# Mutating a minibinder against a Desulfatibacillum AAA+ ATPase domain-containing protein

The binder covers a mixed surface on this Desulfatibacillum AAA+ ATPase domain-containing protein. It spans the N-terminal segment, a C-terminal helical face where hydrophobic and charged side chains interleave, and neighbouring polar loops.

Target sequence: MKAHDNPFASRYMDSLPYIPIGTDWERILGGLKNQSGRGAVVGPKGTGKTTFLEELKRRLSREGYTVHLLRLNQERKRPDREEVRQICSGLDLQSAVLLDGAEQLSRLGWISFVFKTRKAGILVASSHSPGLLPTLLKTTATPELLQILANRLLPEDSPLEPEHSFRLFHARNGNLRLALMDLYDIWARR

Starting binder, 64 residues: MTIREAFSSLSDEEYRQALELARELHEEGYSFEAIQEKVQGKYGLPNLTLKIGYRLAEELFFRI

Here is the predicted structure of the unmutated complex.
């Protein structure tokens, strides 16, 4: 089966919404405002932090913010210096800076980034551990959430069974991304 | 080990081409193991662990 036939290809997974658990977007945005536009999205790898930031970007853009989303990972541990300079030269109260993967920065790198983005009305960073900014949201994942996401991608006549969802979820220690990637491979090998 | 380090024998341009090939194979529906084997074979790379195929996908293709 080819990727255009594979329901878990990245182009389809990238379209999945962030589904809040135990809260809603009104409360999340209100909480950010109550924290003076500064917040951290905290949770383990693969629990939806990137999806959350992408949806936050869309929502803030609709509110009229100029939104800058920067992503760090093991392959890119530092933001591009010219990109940061370009972004920071125009920051104001209607600017939002979203940093995915702040745990990749050194302590000095984080302090420098916070200083350079101080004029932005909003700064949100994702990380594995709390402490970089006041916690806005703790991401959580469940086998039920995996099942919901997978069933959004699967044909209506081939839903993921709860037992299978449970096994896939726990095989990856609650990492939704890896569990969904396992589903990609399952389909690719059919 | 980073993906770039695993591909250290490639020039920056060859590395870019290898990543683009991996993306194209993903879009064609190949399993992560198959993607890794094809990229290794084309560029004469040493036998990479299976996890490199997953890491390519996780870091470059999947954004959840």
């Amino acid at each position: 089966m080819k990727a255009h036939d594979n329901p878990f290809a990245s182009r389809y997974m990238d379209s999945l919404p962030y589904i809040p658990i135990g809260t809603d977007w009104e409360r999340i945005l209100g909480g950010l405002k109550n924290q003076s536009g500064r917040g951290a999205v905290v949770g383990p790898k693969g629990t939806g932090k990137t999806t959350f930031l992408e949806e936050l970007k869309r929502r803030l853009s609709r509110e009229g913010y100029t939104v800058h989303l920067l992503r760090l990972n093991q392959e890119r541990k530092r933001p591009d210096r010219e990109e940061v300079r370009q972004i920071c030269s125009g920051l104001d109260l209607q600017s939002a800076v979203l940093l995915d993967g702040a745990e990749q920065l050194s302590r000095l790198g984080w302090i420098s980034f916070v200083f350079k983005t101080r004029k932005a009305g909003i700064l949100v960073a994702s990380s594995h551990s709390p402490g970089l900014l006041p916690t806005l949201l703790k991401t959580t994942a469940t086998p039920e959430l995996l099942q919901i996401l997978a069933n959004r991608l699967l044909p209506e006549d081939s839903p993921l069974e709860p037992e299978h969802s449970f096994r896939l979820f726990h095989a990856r220690n609650g990492n939704l991304r890896l569990a969904l990637m396992d589903l990609y491979d399952i389909w690719a090998r059919r | 080990m980073t993906i770039r380090e695993a591909f250290s024998s490639l020039s920056d341009e060859e590395y870019r081409q290898a990543l683009e090939l991996a993306r194209e194979l993903h879009e064609e529906g190949y399993s992560f193991e198959a993607i890794q084997e094809k990229v290794q074979g084309k560029y004469g790379l040493p036998n990479l662990t299976l996890k490199i195929g997953y890491r390519l996908a996780e870091e470059l293709f999947f954004r959840i």

All structures and effects on binding here are computed, not measured. Each candidate mutates the best binder so far, called the reference, and is compared with it.

## Candidate 1

The mutations are Ile3→His, Ser31→Ile and Glu59→His. Binder Ile3 and Glu59 lie against target Glu75, with Glu59 also hydrogen-bonding target Asn73, while binder Ser31 only grazes the C-terminal face.

Predicted affinity is severely compromised, and no reliable pose emerges. Disturbing both residues beside target Glu75 may be responsible, as may the bulk at position 31. The starting design remains the reference.

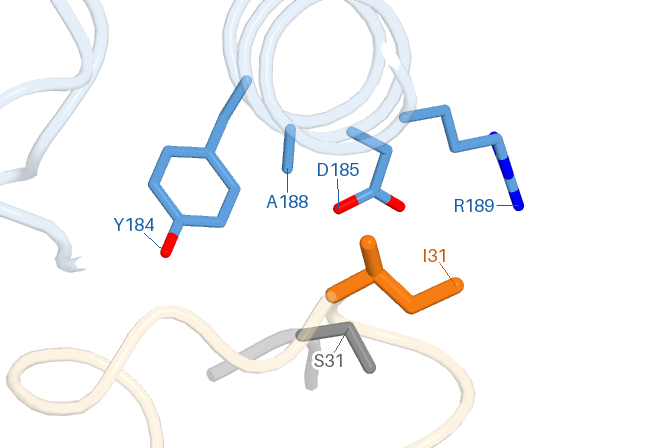
Ser31→Ile near target Tyr184, Asp185, Ala188 and Arg189, with the old side chain gray, the new one orange and target residues blue. Only one of the repeated predictions is pictured each time, with dashes for its possible hydrogen bonds; a bond that most other predictions lack is treated as absent in the text.

## Candidate 2

This candidate carries Leu21→Tyr, Tyr54→Arg and Glu59→Gln. Binder Leu21 has no lasting target contact, Tyr54 rests on target Met181 and hydrogen-bonds Asp182 and Asp185, and Glu59 touches target Asn73 and Glu75.

Under these mutations, the interface is predicted to become stronger. Binder Arg54 keeps the Met181 packing, forms a salt bridge with target Asp182 and hydrogen-bonds the Leu178 backbone, despite the positive target Arg172 nearby. Gln59 packs against target Glu75 without a like charge, and Tyr21 makes no steady contact. Better charge matching plausibly explains the gain. All three mutations enter the reference.

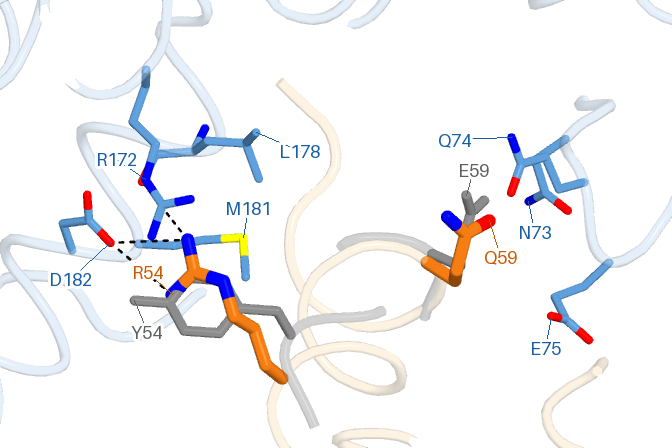
Tyr54→Arg and Glu59→Gln with target Asn73, Glu75, Arg172, Leu178, Met181 and Asp182.

## Candidate 3

His26→Leu and Phe32→Leu replace two rings. Binder His26 packs and hydrogen-bonds against target Ser10 and Tyr184, and Phe32 covers target Met181, Tyr184 and Asp185.

The pair yields a binder expected to grip the target about as firmly as the reference. Both leucines retain backbone hydrogen bonds and packing on target Tyr184, which may offset the lost histidine side-chain bonds and the broken salt bridge from binder Glu27 to target Arg11. The reference stays.

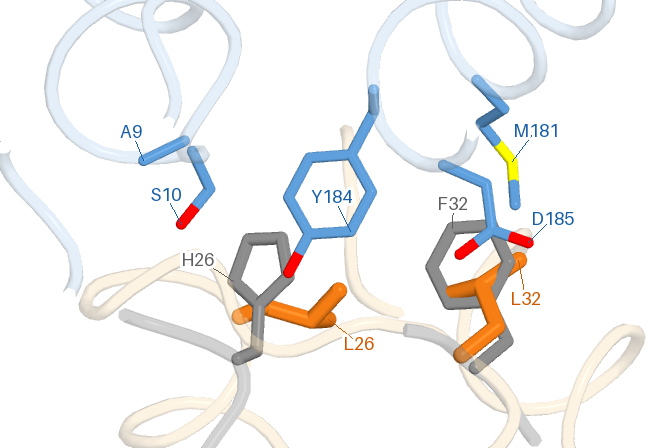
His26→Leu and Phe32→Leu with target Ala9, Ser10, Met181, Tyr184 and Asp185.

## Candidate 4

Arg16→Glu, Leu19→Lys and Arg23→Lys alter binder helix 2 at positions without steady target contact.

They may render the binder less potent, according to the prediction. None of the new side chains engages the target. Target Glu75 trades a hydrogen bond with the binder's Ile3 backbone for one with Tyr15, but the contacts do not clearly explain the decline. The set is dropped.

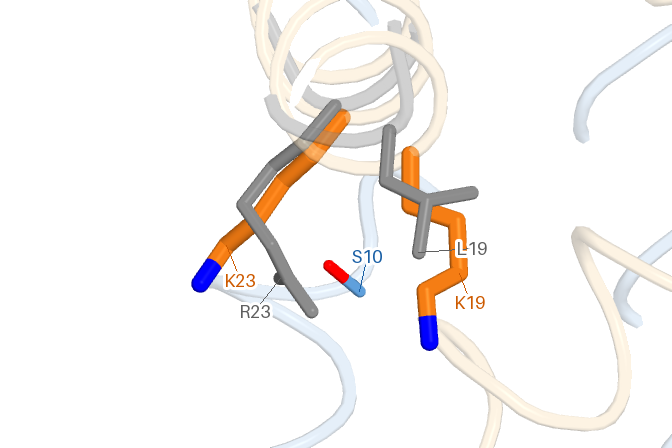
Leu19→Lys and Arg23→Lys, shown with target Ser10.

## Candidate 5

Here the mutations are Tyr30→Met, Glu33→Phe and Gln59→Glu. Binder Tyr30 packs on target Ala3, Glu33 pairs with target Arg189, and Gln59 leans on target Glu75.

Predicted affinity is compromised. Met30 loses the Ala3 contact, Phe33 merely brushes Arg189, and Glu59 leaves Glu75 for target Asn73. Losing a salt bridge while returning an acid to an acidic neighbourhood probably contributes. The reference is unchanged.

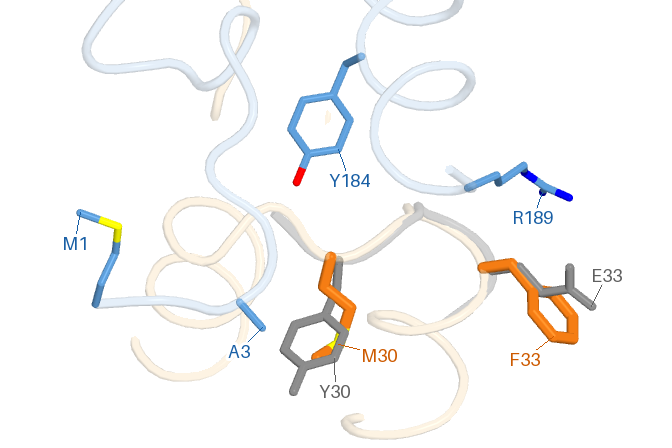
Tyr30→Met and Glu33→Phe with target Met1, Ala3, Tyr184 and Arg189.

## Candidate 6

Tyr30→Phe, Glu58→Ile and Arg63→Trp come together. Binder Tyr30 touches target Ala3 and Tyr184, Glu58 pairs with target Lys45, and Arg63 pairs with target Glu54 while lying against Arg71.

With these changes, the modelled interface becomes much weaker, with no dependable pose. Hydrophobic side chains cannot replace the salt bridges, which is a likely cause. None is kept.

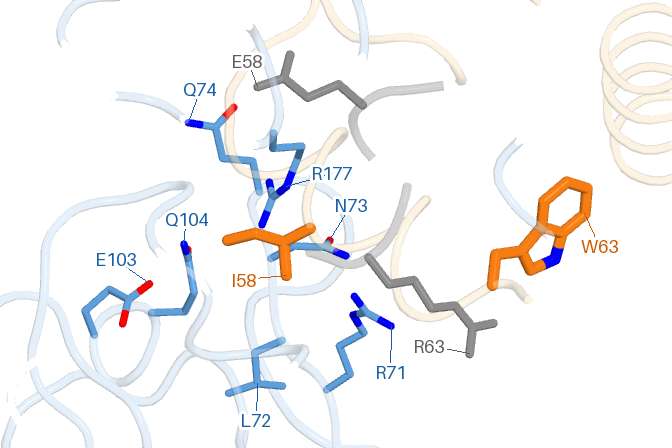
Glu58→Ile and Arg63→Trp overlaid on the reference pose, with target Arg71, Asn73, Glu103 and Arg177.

## Candidate 7

The mutations are His26→Trp, Ser31→Met and Arg55→Thr. Binder His26 links target Ser10 and Tyr184, Ser31 skims the C-terminal face, and Arg55 forms a salt bridge with target Glu75.

The resulting binder is predicted to grip far less firmly. Trp26 keeps Ser10 but loses Tyr184, and Thr55 loses Glu75, although Met31 reaches target Met1 and Ala188. Since leucine was tolerated at position 26, tryptophan may be too large; the lost salt bridge could matter as much. The reference stands.

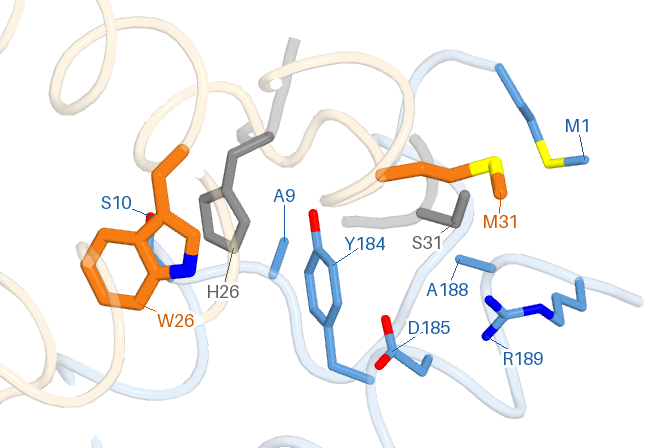
His26→Trp and Ser31→Met with target Met1, Ser10, Tyr184 and Ala188.

## Candidate 8

Leu48→Lys and Leu60→Glu put charges in place of binder leucines that make no sustained target contact.

The computation suggests that they render the binder more potent. Neither new residue engages the target, but binder Thr2, Glu58 and Gln59 gain packing on target Glu75, Arg177 and Asn73, respectively. The benefit appears indirect, perhaps a small adjustment of the fold. Both are carried forward.

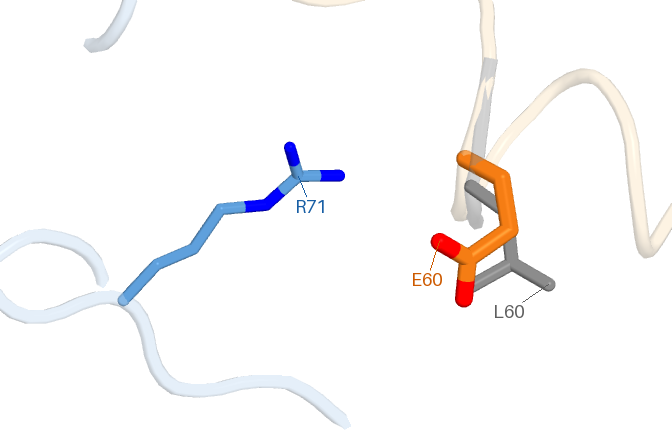
Leu60→Glu, shown with target Arg71.

## Candidate 9

This candidate combines Thr2→Asn, Tyr30→Leu and Ile64→Asp. Binder Thr2 rests on target Glu75, Tyr30 on target Ala3, and Ile64 on target Arg177 and Leu180.

Predicted affinity is heavily compromised, and the pose becomes uncertain. Aspartate would suit the hydrophobic contact with Leu180 poorly, though the other mutations may share the cost. The reference is retained.

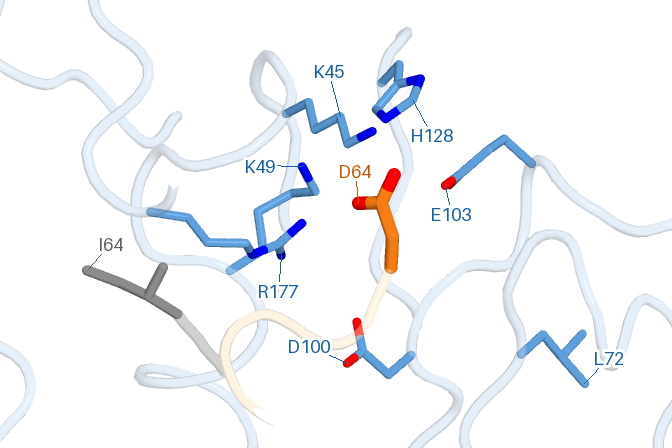
Ile64→Asp overlaid on the reference pose, with target Lys45, Lys49, Asp100, Glu103 and Arg177.

## Candidate 10

The mutations are Thr2→Ser, Glu27→Ser and Ala57→Gln. Binder Thr2 touches target Glu75, Glu27 hydrogen-bonds target Ser10 and pairs with Arg11, and Ala57 just reaches target Met181.

Under this set, the interface is expected to weaken sharply, and no convincing pose remains. Candidate 3 tolerated losing the Arg11 salt bridge, so crowding of Met181 by Gln57 may also be involved. The set is discarded.

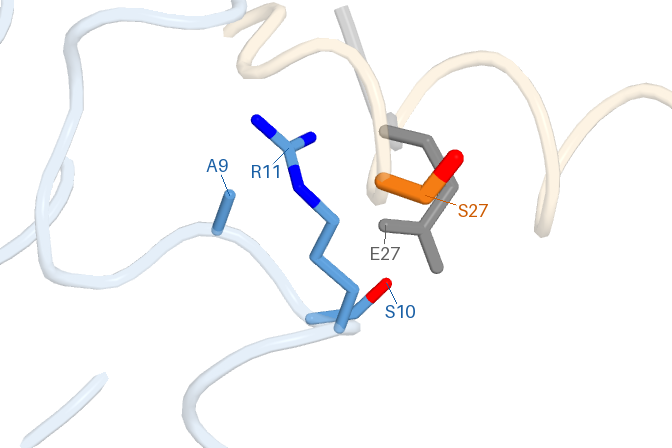
Glu27→Ser with target Ala9, Ser10 and Arg11.

## Candidate 11

Glu27→His, Arg54→Phe and Ile64→Tyr introduce rings. Binder Glu27 pairs with target Arg11, Arg54 pairs with target Asp182, and Ile64 packs on target Arg177 and Leu180.

They yield a binder with a far looser predicted grip and no settled placement. Removing complementary charges from separate parts of the interface is a plausible reason. The reference holds.

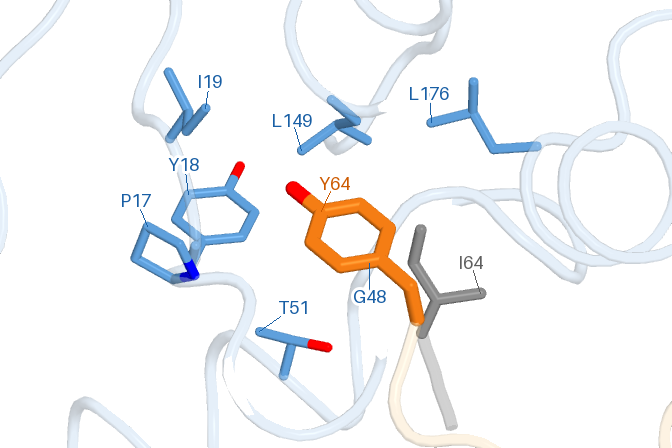
Ile64→Tyr with target Pro17, Tyr18, Ile19, Thr51 and Leu176.

## Candidate 12

Arg16→Glu and Leu19→Lys return, now with Asn47→Lys. None of the old binder residues contacts the target consistently.

This combination is predicted to render the binder more potent. Binder Lys19 forms a salt bridge with target Glu75 and Tyr15 packs against it, while Thr2 and Ile3 lose their hold there. Glu16 and Lys47 make no steady contact. The new bridge may drive the gain, but it was absent in candidate 4, so it seems to depend on the surrounding sequence. All three join the reference.

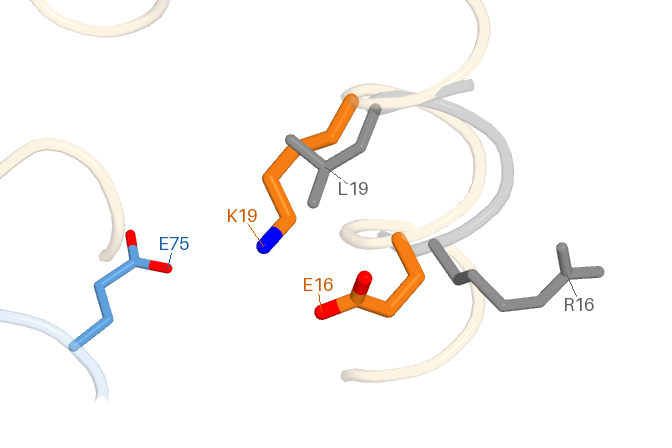
Leu19→Lys and Arg16→Glu with target Glu75.

## Candidate 13

Glu58→Pro is paired with Phe62→Leu. Binder Glu58 bridges target Lys45 and Arg177, and Phe62 nestles among target Met13, Arg177, Met181 and Tyr184.

Computed affinity is severely compromised, with no trustworthy pose. Proline removes the charge and probably distorts binder helix 4, while leucine offers less packing surface. Neither is kept.

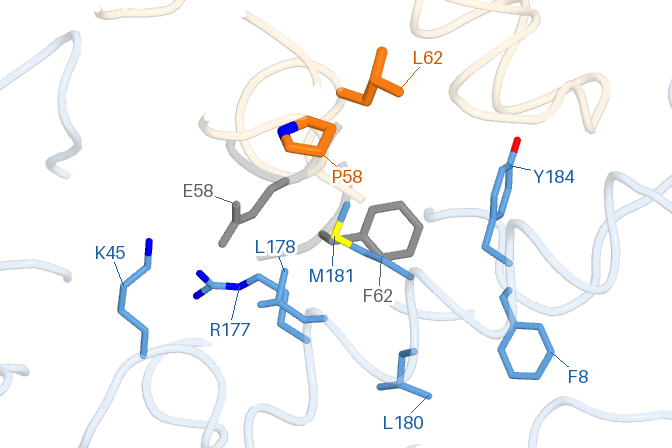
Phe62→Leu and Glu58→Pro overlaid on the reference pose, with target Lys45, Arg177, Met181 and Tyr184.

## Candidate 14

The mutations are Lys19→Asn, Arg54→Asn and Phe62→Leu. Binder Lys19 and Arg54 pair with target Glu75 and Asp182, and Phe62 packs into the patch around target Met181.

With these mutations, the predicted interface becomes much weaker and its geometry unresolved. Short, neutral asparagines cannot sustain the salt bridges, so the result need not reflect Leu62 alone. The reference stays.

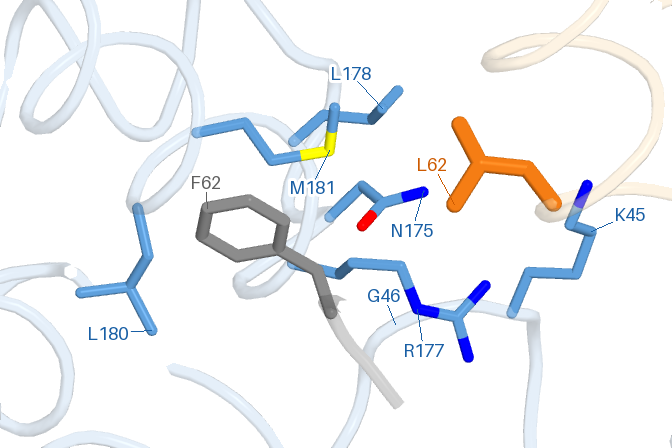
Phe62→Leu overlaid on the reference pose, with target Arg177, Leu178, Leu180 and Met181.

## Candidate 15

This candidate carries Ser9→Pro, Arg23→Lys and Gln59→Asp. Binder Ser9 has no steady contact, Arg23 grazes target Ser10, and Gln59 hydrogen-bonds target Glu75.

The modelled binder grips the target less firmly. Pro9 and Lys23 add no contact. Asp59 places a negative charge near Glu75, which loses its contacts with binder Tyr15 and Lys19. Repulsion would fit this result and those of glutamate at position 59. The mutations are set aside.

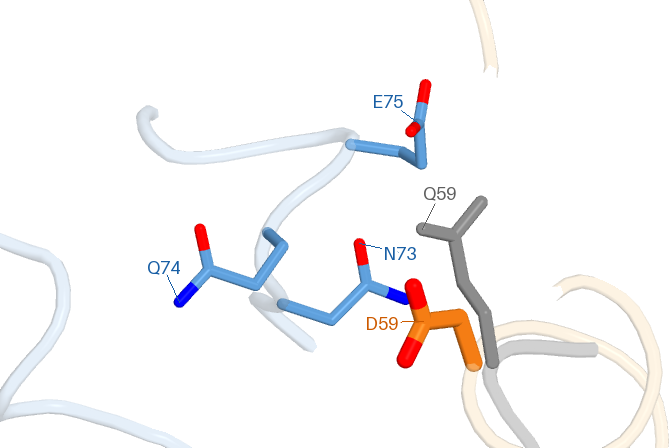
Gln59→Asp with target Asn73, Gln74 and Glu75.

## Candidate 16

His26→Asn, Phe32→Asp and Phe61→Tyr are tried together. Binder His26 and Phe32 both pack on target Tyr184, with Phe32 also covering Met181 and Asp185; Phe61 hardly reaches target Ser10.

They are expected to render the binder far less potent, and no credible pose forms. Unlike leucine, Asp32 would sacrifice hydrophobic packing and bring a like charge to target Asp185, a likely contributor. The reference is unchanged.

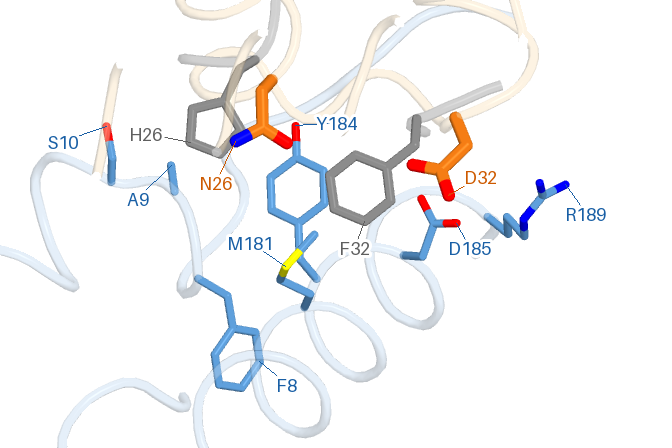
His26→Asn and Phe32→Asp overlaid on the reference pose, with target Ser10, Met181, Tyr184 and Asp185.

## Candidate 17

Arg54→Asn accompanies Arg63→Glu. Binder Arg54 contacts target Leu178, Met181 and Asp182, and Arg63 packs on target Thr50 near Arg71.

Predicted affinity is greatly compromised, leaving the placement undetermined. Any attraction between Glu63 and target Arg71 apparently fails to compensate for losing the arginines. Both mutations are dropped.

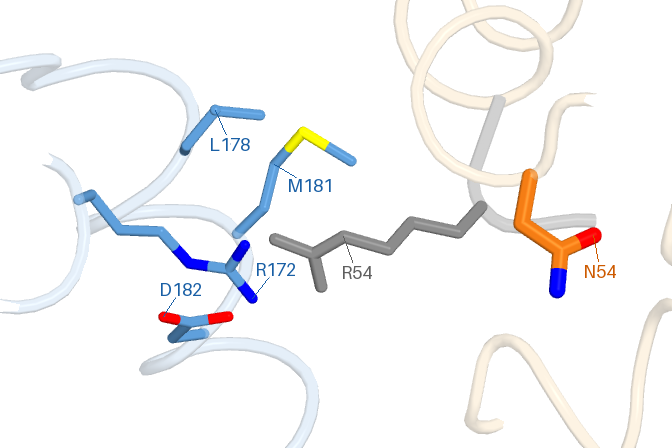
Arg54→Asn overlaid on the reference pose, with target Arg172, Leu178, Met181 and Asp182.

## Candidate 18

The mutations are Ile3→Pro and Arg63→Gln. Binder Ile3 now only brushes target Glu75, and Arg63 lies against target Thr50.

Under this pair, the interface is predicted to become much weaker, without a well-defined pose. These modest contacts do not explain so large a loss. Proline may disturb binder helix 1, or Arg63 may matter more than it appears. The reference is retained.

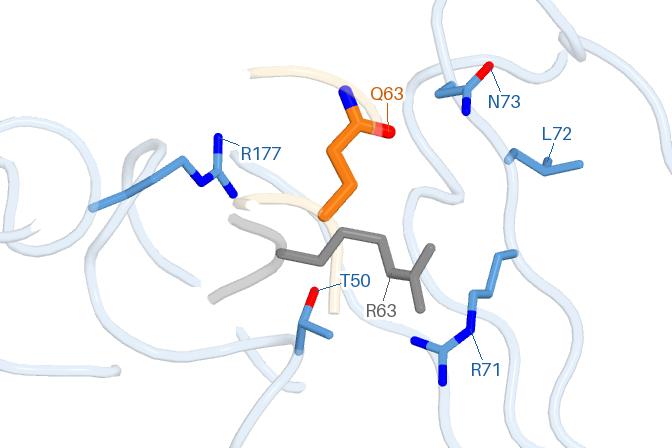
Arg63→Gln overlaid on the reference pose, with target Thr50, Arg71, Asn73 and Arg177.

## What the target wants

The best design is candidate 12, with a confidently modelled interface and far better predicted binding than the start. It carries Arg16→Glu, Leu19→Lys, Leu21→Tyr, Asn47→Lys, Leu48→Lys, Tyr54→Arg, Glu59→Gln and Leu60→Glu.

Final binder: MTIREAFSSLSDEEYEQAKEYARELHEEGYSFEAIQEKVQGKYGLPKKTLKIGRRLAEQEFFRI

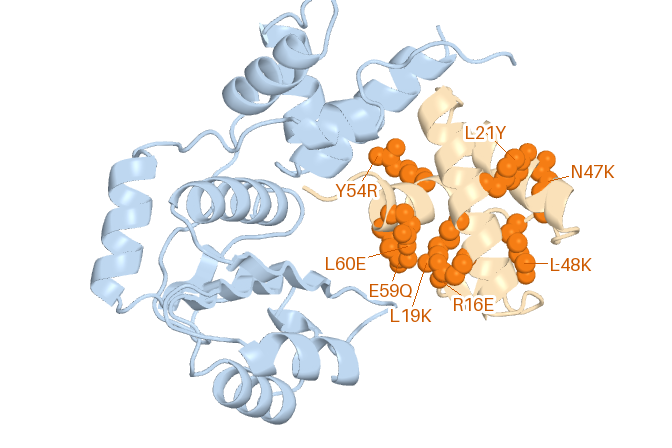
The final complex, with the target pale blue, the binder pale orange and side chains that differ from the start as orange spheres.

Because mutations always came in groups, individual preferences are inferences. The predictions favor hydrophobic cover over target Met13, Met181 and Tyr184, supplied by binder Phe32, Phe62 and Ile64. Binder His26 links target Ser10 to Tyr184, and Tyr30 rests on target Ala3. Leucines at 26 and 32 are tolerated together.

Around this centre, the predictions favor complementary charges: binder Arg54 for target Asp182, Glu58 for Lys45 and Arg177, Glu27 for Arg11, and Glu33 for Arg189. Target Glu75 suits binder Lys19, Tyr15 and a neutral Gln59. Arg63 is worth keeping, since every candidate replacing it fares far worse.

The predictions argue against acids at binder positions 32, 59 and 64, tryptophan at 26, proline within helices, and exchanging salt-bridging residues for short or hydrophobic ones.